# Mutating a minibinder against cyclic pyranopterin monophosphate synthase

The target is a bacterial cyclic pyranopterin monophosphate synthase.

Target sequence: MPNKLSHLDEHGRARMVDVSHKPDTERIAVARGEVRMKKETLELIRAGQIKKGDVLTVAQIAGITASKRTSDLIPLCHPLPLSKIDVELALEDSLPGVVITATAKATGKTGVEMEALTAVSVAALTIYDMAKAAEKTMQIQNIRLVEKHGGQSGDVVNE

Starting binder sequence: GEEERRQRLKRIRSLRKMLRIAEKAWDGDQGLAKPRLDAEDQKLVQDAIANYRAQLAAELAAL

Predicted complex (target, then binder):
Amino acid sequence: MPNKLSHLDEHGRARMVDVSHKPDTERIAVARGEVRMKKETLELIRAGQIKKGDVLTVAQIAGITASKRTSDLIPLCHPLPLSKIDVELALEDSLPGVVITATAKATGKTGVEMEALTAVSVAALTIYDMAKAAEKTMQIQNIRLVEKHGGQSGDVVNE
Amino acid sequence: GEEERRQRLKRIRSLRKMLRIAEKAWDGDQGLAKPRLDAEDQKLVQDAIANYRAQLAAELAAL
């Protein structure tokens, strides 16, 4: 076993896994998550927005920004320039709540699943923060990787 | 009336919060040695800031 799931050098310092021998490939990851809330809270978001989508837009911005800082937040992630990050938020009456979908793309040697998951997570936290005066019992839930394409381990689809 | 003013104050608070989030995203990125937002994302953030500022100014003028 590599020591502590990270390779350590002969002086006991952690080092990132060396991936320099892998070819660059197109990497795509889609993550999804939810902020579940009372129907009344969802209606306040829908009805109380200053302009349609204003709260969702700021959560989208927060998710995009966080995905580009994933290596600052998740210590074992390599810094990775994304070629694309989309963060989409939708009000979902049947949940009830907000459904968040992030799609990350990059060309590189490592996957982008952590960038997609980080985008969803921070967008969800932003929705929670914006609505917490109305409801402190919202649940950030079901954050998961739903699609992964590219790389040596192949594709994953998990709806 | 009092209800209209109360609703306006709620909108002002929400606009200030959203503006703060967008401004922090802009300032944090532009404060890096190499900004990480691409042109499309920069436009999204700048447009949001301009929109929230315009709405906030209109709401404050109407108090």

All structures and binding outcomes here were predicted by computer, and none was measured.

## 1. L37A and Q55W

In the starting design, the first template, the binder's loop residue Leu37 rested against target Lys68. Gln55, in the binder's second helix, touched target Ile50 and hydrogen-bonded to Asp54.

Replacing both gave a large predicted loss. Ala37 made no lasting contact, and Trp55 lay against target Lys51 instead. The binder's Arg11 and Leu15 also left Ile50, and its Met18 left Val55. The bulky indole may have shifted this end of the interface, but the two mutations' effects could not be separated.

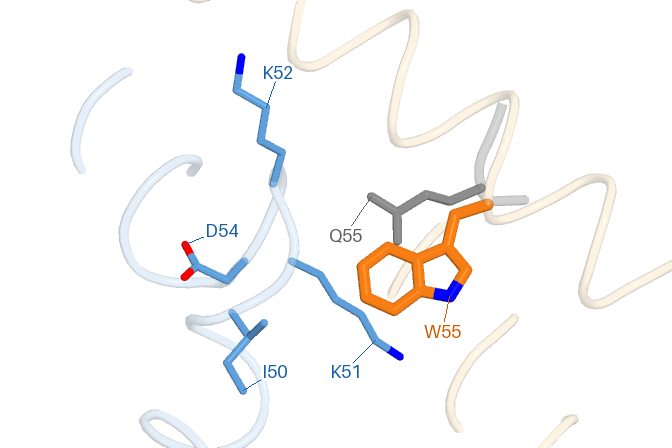
Q55W beside target Ile50, Lys51, Lys52 and Asp54, with the old side chain gray, the new one orange and target residues blue. Only one of the repeated predictions is pictured each time, with dashes for its possible hydrogen bonds; the discussion ignores those that don't recur across predictions.

## 2. M18F

Met18, in the binder's first helix, nestled among target Asp54, Val55, Val58 and Met130.

With phenylalanine there, predicted binding was weaker. The ring kept those partners and reached target Ile50, but the binder's Arg11 and Leu15 lost Ile50, and Gln55 lost its hydrogen bond to Asp54. Flexible methionine probably fitted this largely hydrophobic patch better than a rigid ring.

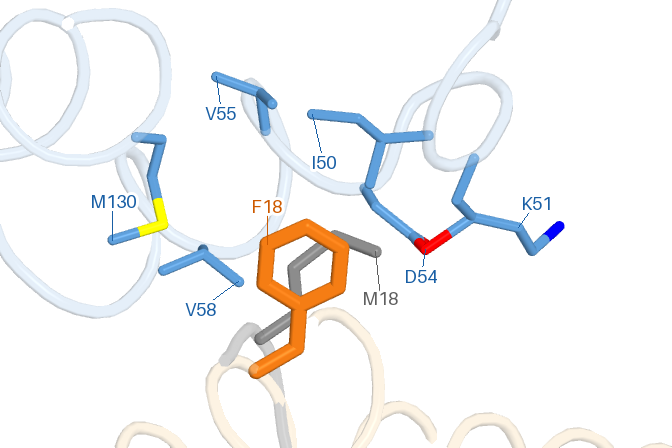
M18F among target Ile50, Lys51, Asp54, Val55, Val58 and Met130.

## 3. Y52V

The binder's Tyr52, in the second helix, leaned on target Asp54 and hydrogen-bonded to its backbone.

Predicted binding hardly changed, and the template was kept. Val52 had no persistent partner, and the binder's Arg11 and Leu15 left Ile50. However, its Ile21 gained contact with target Met130, and its Leu37 with Thr65, which may have compensated.

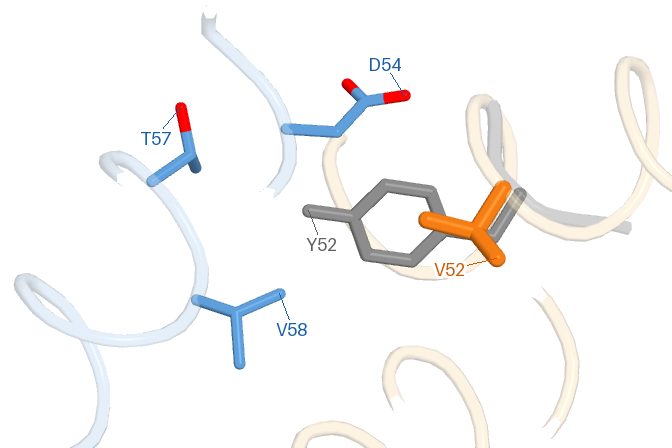
Y52V near target Asp54, Thr57 and Val58.

## 4. K17L

Lys17, in the binder's first helix, touched target Asp129 and Met130, forming a salt bridge with Asp129 and a hydrogen bond to its backbone.

The leucine mutant was a poorer predicted binder. Leu17 retained only Met130, which the binder's Ile21 now also touched. Leucine offers neither a charge nor a side-chain hydrogen-bond donor, so losing the polar link to Asp129 was the likely cost.

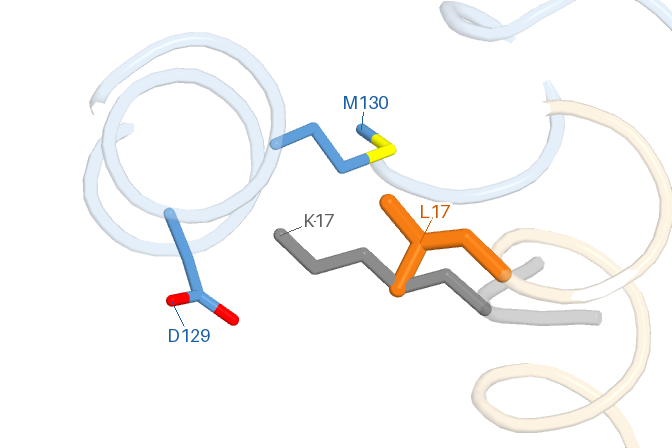
K17L beside target Asp129 and Met130.

## 5. N51F

Asn51, in the binder's second helix, only grazed target Lys51 and Asp54.

Phenylalanine was predicted to weaken binding. It settled against target Gly53, while the binder's Leu15 lost Ile50 and its Gln55 lost the hydrogen bond to Asp54. A large hydrophobic ring seemed ill suited to this polar edge, perhaps because it displaced its neighbors.

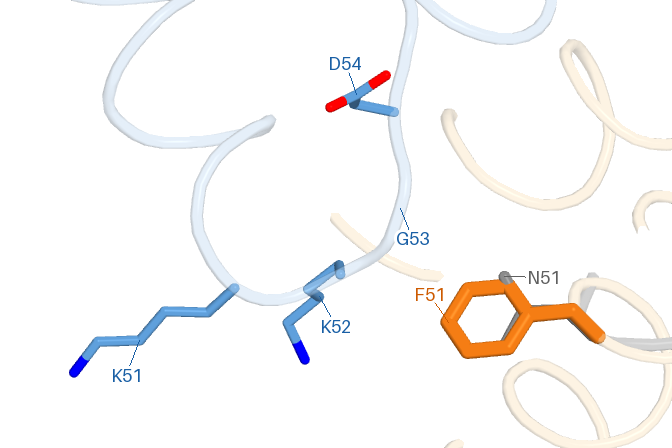
N51F near target Lys51, Lys52, Gly53 and Asp54.

## 6. A48M and Y52W

Both mutations enlarged residues in the binder's second helix. Ala48 had brushed target Ile61, and Tyr52 had lain against Asp54, hydrogen-bonded to its backbone.

This mutant was expected to be a much weaker binder. Its placement on the target was too uncertain to assign contacts. Crowding was a plausible cause, though either mutation could have been responsible.

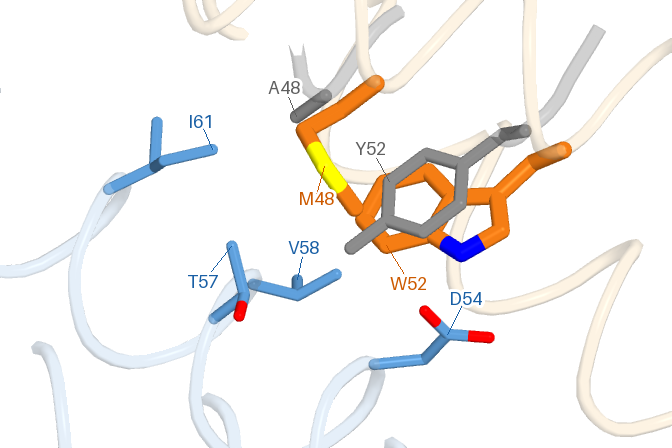
Y52W and A48M with target Asp54, Thr57, Val58 and Ile61.

## 7. L15A and K17L

In the binder's first helix, Leu15 touched target Ile50, while Lys17 bonded to Asp129 and rested against Met130.

Predicted binding was far weaker, and no reliable arrangement of the complex emerged. K17L alone had cost less, suggesting that L15A added to the damage in this combination. The shorter side chain may have removed support from the target contact or from the binder's own fold.

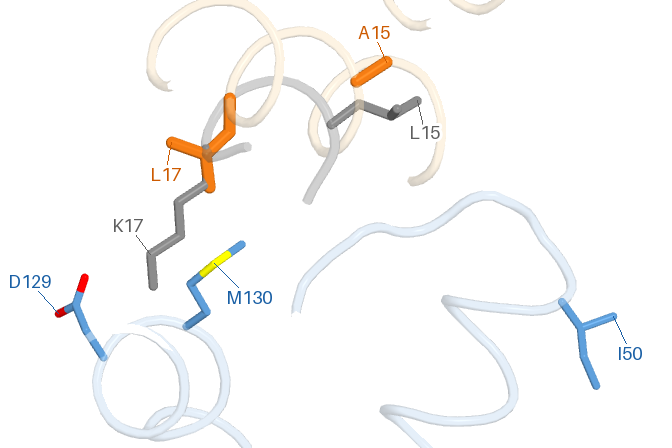
K17L and L15A with target Ile50, Asp129 and Met130.

## 8. L37P and L44Y

The binder's Leu37 lay against target Lys68, and Leu44, in its second helix, against Gln60 and Ile61.

The pair produced a large predicted loss, and the binder could not be positioned with confidence. Proline might have distorted the loop, or tyrosine might have been too big for its site, but neither was tested alone.

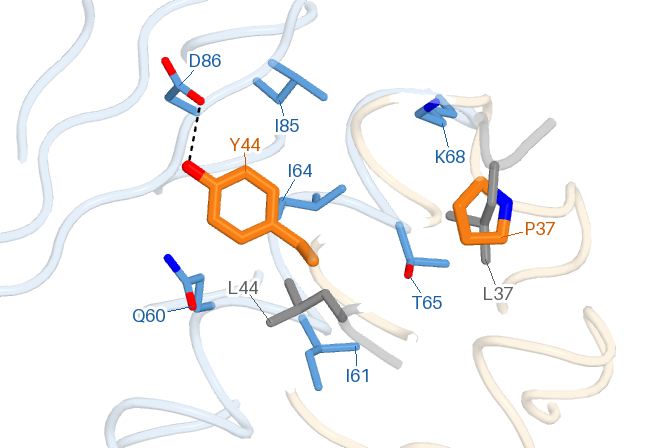
L44Y and L37P with target Gln60, Ile61, Ile64, Thr65, Lys68, Ile85 and Asp86.

## 9. D41E

Asp41, early in the binder's second helix, touched target Ile64 and formed a salt bridge with Lys68.

Glutamate brought a predicted gain, and this mutant became the template. Glu41 kept the same partners, while the binder's Lys17 lost its hydrogen bond to the Asp129 backbone and its Leu37 left Lys68. These contacts did not explain the gain. The extra methylene may have eased the salt bridge's geometry, and glutamate generally suits helices better than aspartate.

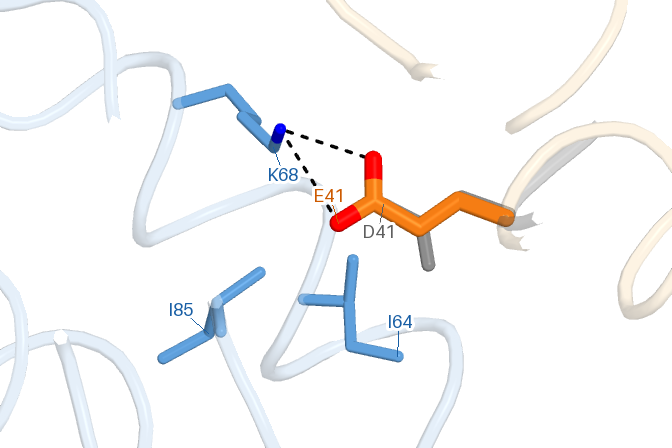
D41E beside target Ile64, Lys68 and Ile85.

## 10. Q55R

In the new template, the binder's Gln55 made only glancing contact with target Lys51.

Arginine left predicted binding essentially unchanged and was not carried forward. Arg55 rested against Lys51 and formed a salt bridge with Asp54, while the binder's Met18 lost target Val55. That loss, or the nearby positive charge of Lys51, may have offset the new bridge.

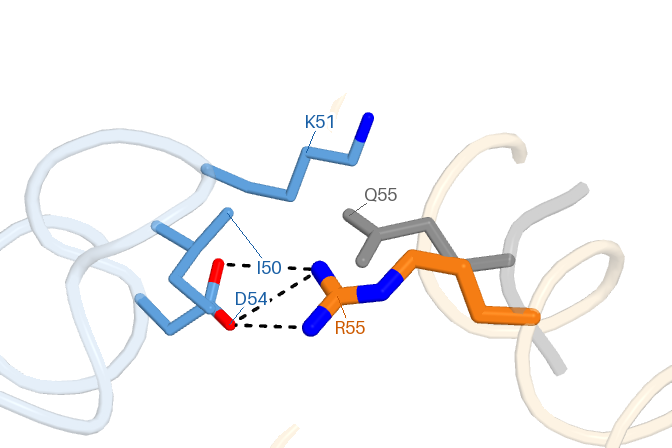
Q55R near target Ile50, Lys51 and Asp54.

## 11. G28D and N51S

Gly28, at the end of the binder's first helix, just reached target Arg69. Asn51 had no consistent target partner in this template.

The double mutant was a better predicted binder and became the template, retaining D41E. Asp28 formed no lasting contact, and Ser51 only skimmed target Lys51 and Asp54. Elsewhere, the binder's Lys17 regained its hydrogen bond to the Asp129 backbone, and its Leu37 returned to Lys68. The benefit may therefore have been indirect, through better seating of the binder, and could not be credited to either mutation alone.

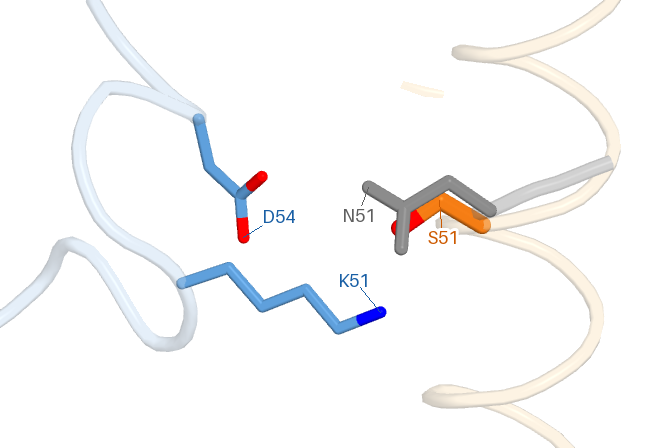
N51S beside target Lys51 and Asp54.

## 12. I21D

Ile21, in the binder's first helix, made hydrophobic contact with target Val58.

Aspartate caused a predicted loss. It gave up Val58 and placed a negative charge near target Asp129. The binder's Lys17 again lost its hydrogen bond to that residue's backbone, and its Leu37 left Lys68. Lost hydrophobic packing and charge repulsion probably both contributed.

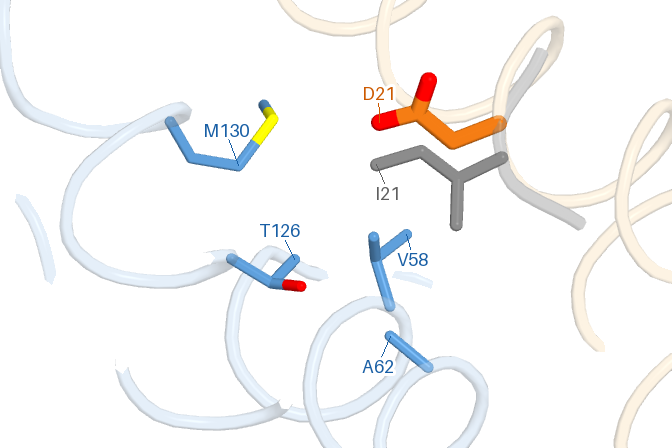
I21D among target Val58, Ala62, Thr126 and Met130.

## 13. Q7E and A33P

Neither Gln7, in the binder's first helix, nor Ala33, in its loop, regularly touched the target.

Predicted binding stayed about level, so the template remained. Glu7 and Pro33 also stayed clear of the target, which probably explained why the added charge and stiffer loop were tolerated.

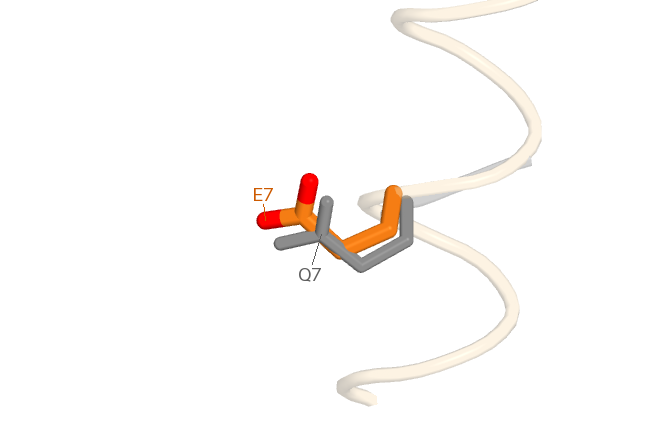
Q7E, with no target residue close enough to be drawn.

## 14. Q42E and A58E

The binder's Gln42 and Ala58 sat in its second helix without lasting target contacts.

The mutant showed no appreciable predicted gain or loss and was set aside. Neither glutamate found a partner on the target, so extra negative charge apparently mattered little at these sites.

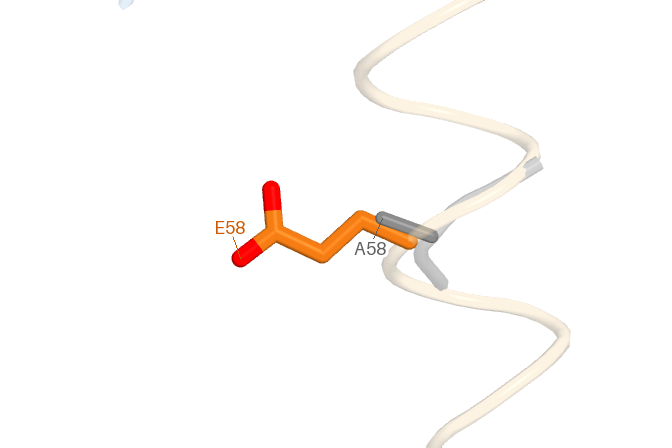
A58E, with no target residue near enough to show.

## 15. K24R and D27N

Lys24 and Asp27, late in the binder's first helix, had no regular partners on the target.

This mutant was expected to bind about as well as the template, which was retained. Arg24 kept a positive charge and Asn27 removed a negative one, but neither engaged the target, the likely reason for their small effect.

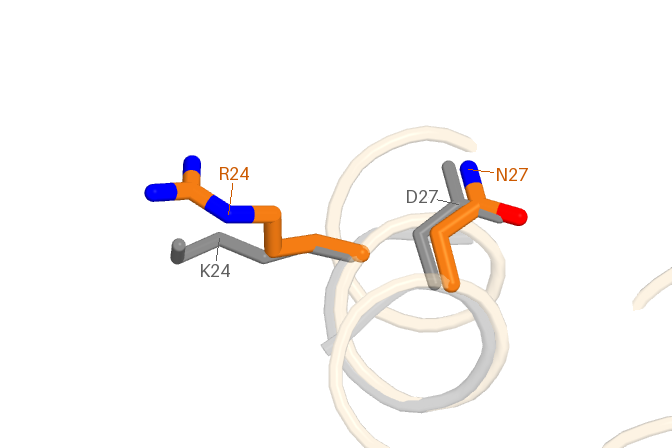
K24R and D27N, with no target residue within drawing range.

## 16. K17H and R36H

The binder's Lys17 hydrogen-bonded to the backbone of target Asp129 and touched Met130. Its loop residue Arg36 lay along target Lys68, near the similarly charged Arg69. Arg36 hydrogen-bonded to Lys68 through its own backbone and also bonded to the lysine's backbone.

The two histidines were predicted to weaken binding, and the template stood. His17 still touched Met130 and bonded to Asp129, though no longer to its backbone. His36 kept its packing and its own backbone's bond to Lys68 and avoided the charge clash, but lost the bond to the lysine's backbone. Shorter, mostly neutral histidine probably could not reach these backbone groups, although each mutation's share was unresolved.

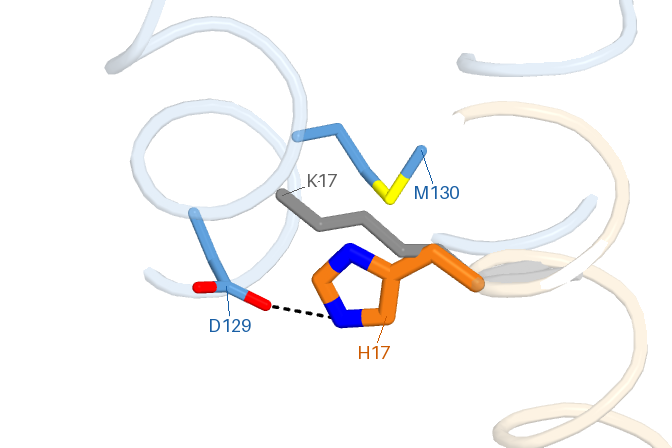
K17H beside target Asp129 and Met130.

## The final design

The best design was mutant 11, carrying G28D, D41E and N51S. It was expected to be a much stronger binder than the starting design, and its interface was modelled with confidence.

Final binder sequence: GEEERRQRLKRIRSLRKMLRIAEKAWDDDQGLAKPRLDAEEQKLVQDAIASYRAQLAAELAAL

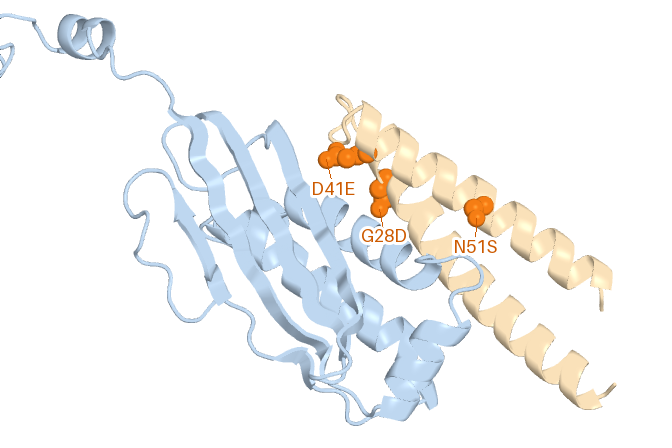
The final complex, with the target pale blue, the binder pale orange and the side chains that differ from the start as orange spheres.

## What the target wants from a binder

The predictions favored aliphatic side chains on the target's hydrophobic surface. These were the binder's Met18 against Val55, Val58 and Met130, Ile21 against Val58, and Leu44 and Val45 against Ile61.

Around them, the predictions favored long charged side chains. The binder's Lys17 reached the backbone of target Asp129, and Glu41, preferred over aspartate, paired with Lys68 beside Ile64. The binder's Arg36 and Leu37 also held Lys68, and Glu40, never varied, paired with Lys84. Its Tyr52 and Gln55 hydrogen-bonded to target Asp54, although each could be replaced with little predicted change. A small polar residue at binder position 51, together with Asp28, was also favored.

The predictions argued against phenylalanine at binder positions 18 and 51, leucine at 17 and a negative charge at 21. Larger residues at 44, 48, 52 and 55 appeared in the poorest mutants, as did replacements of Leu15 and Leu37, but always in pairs, so those warnings were less specific.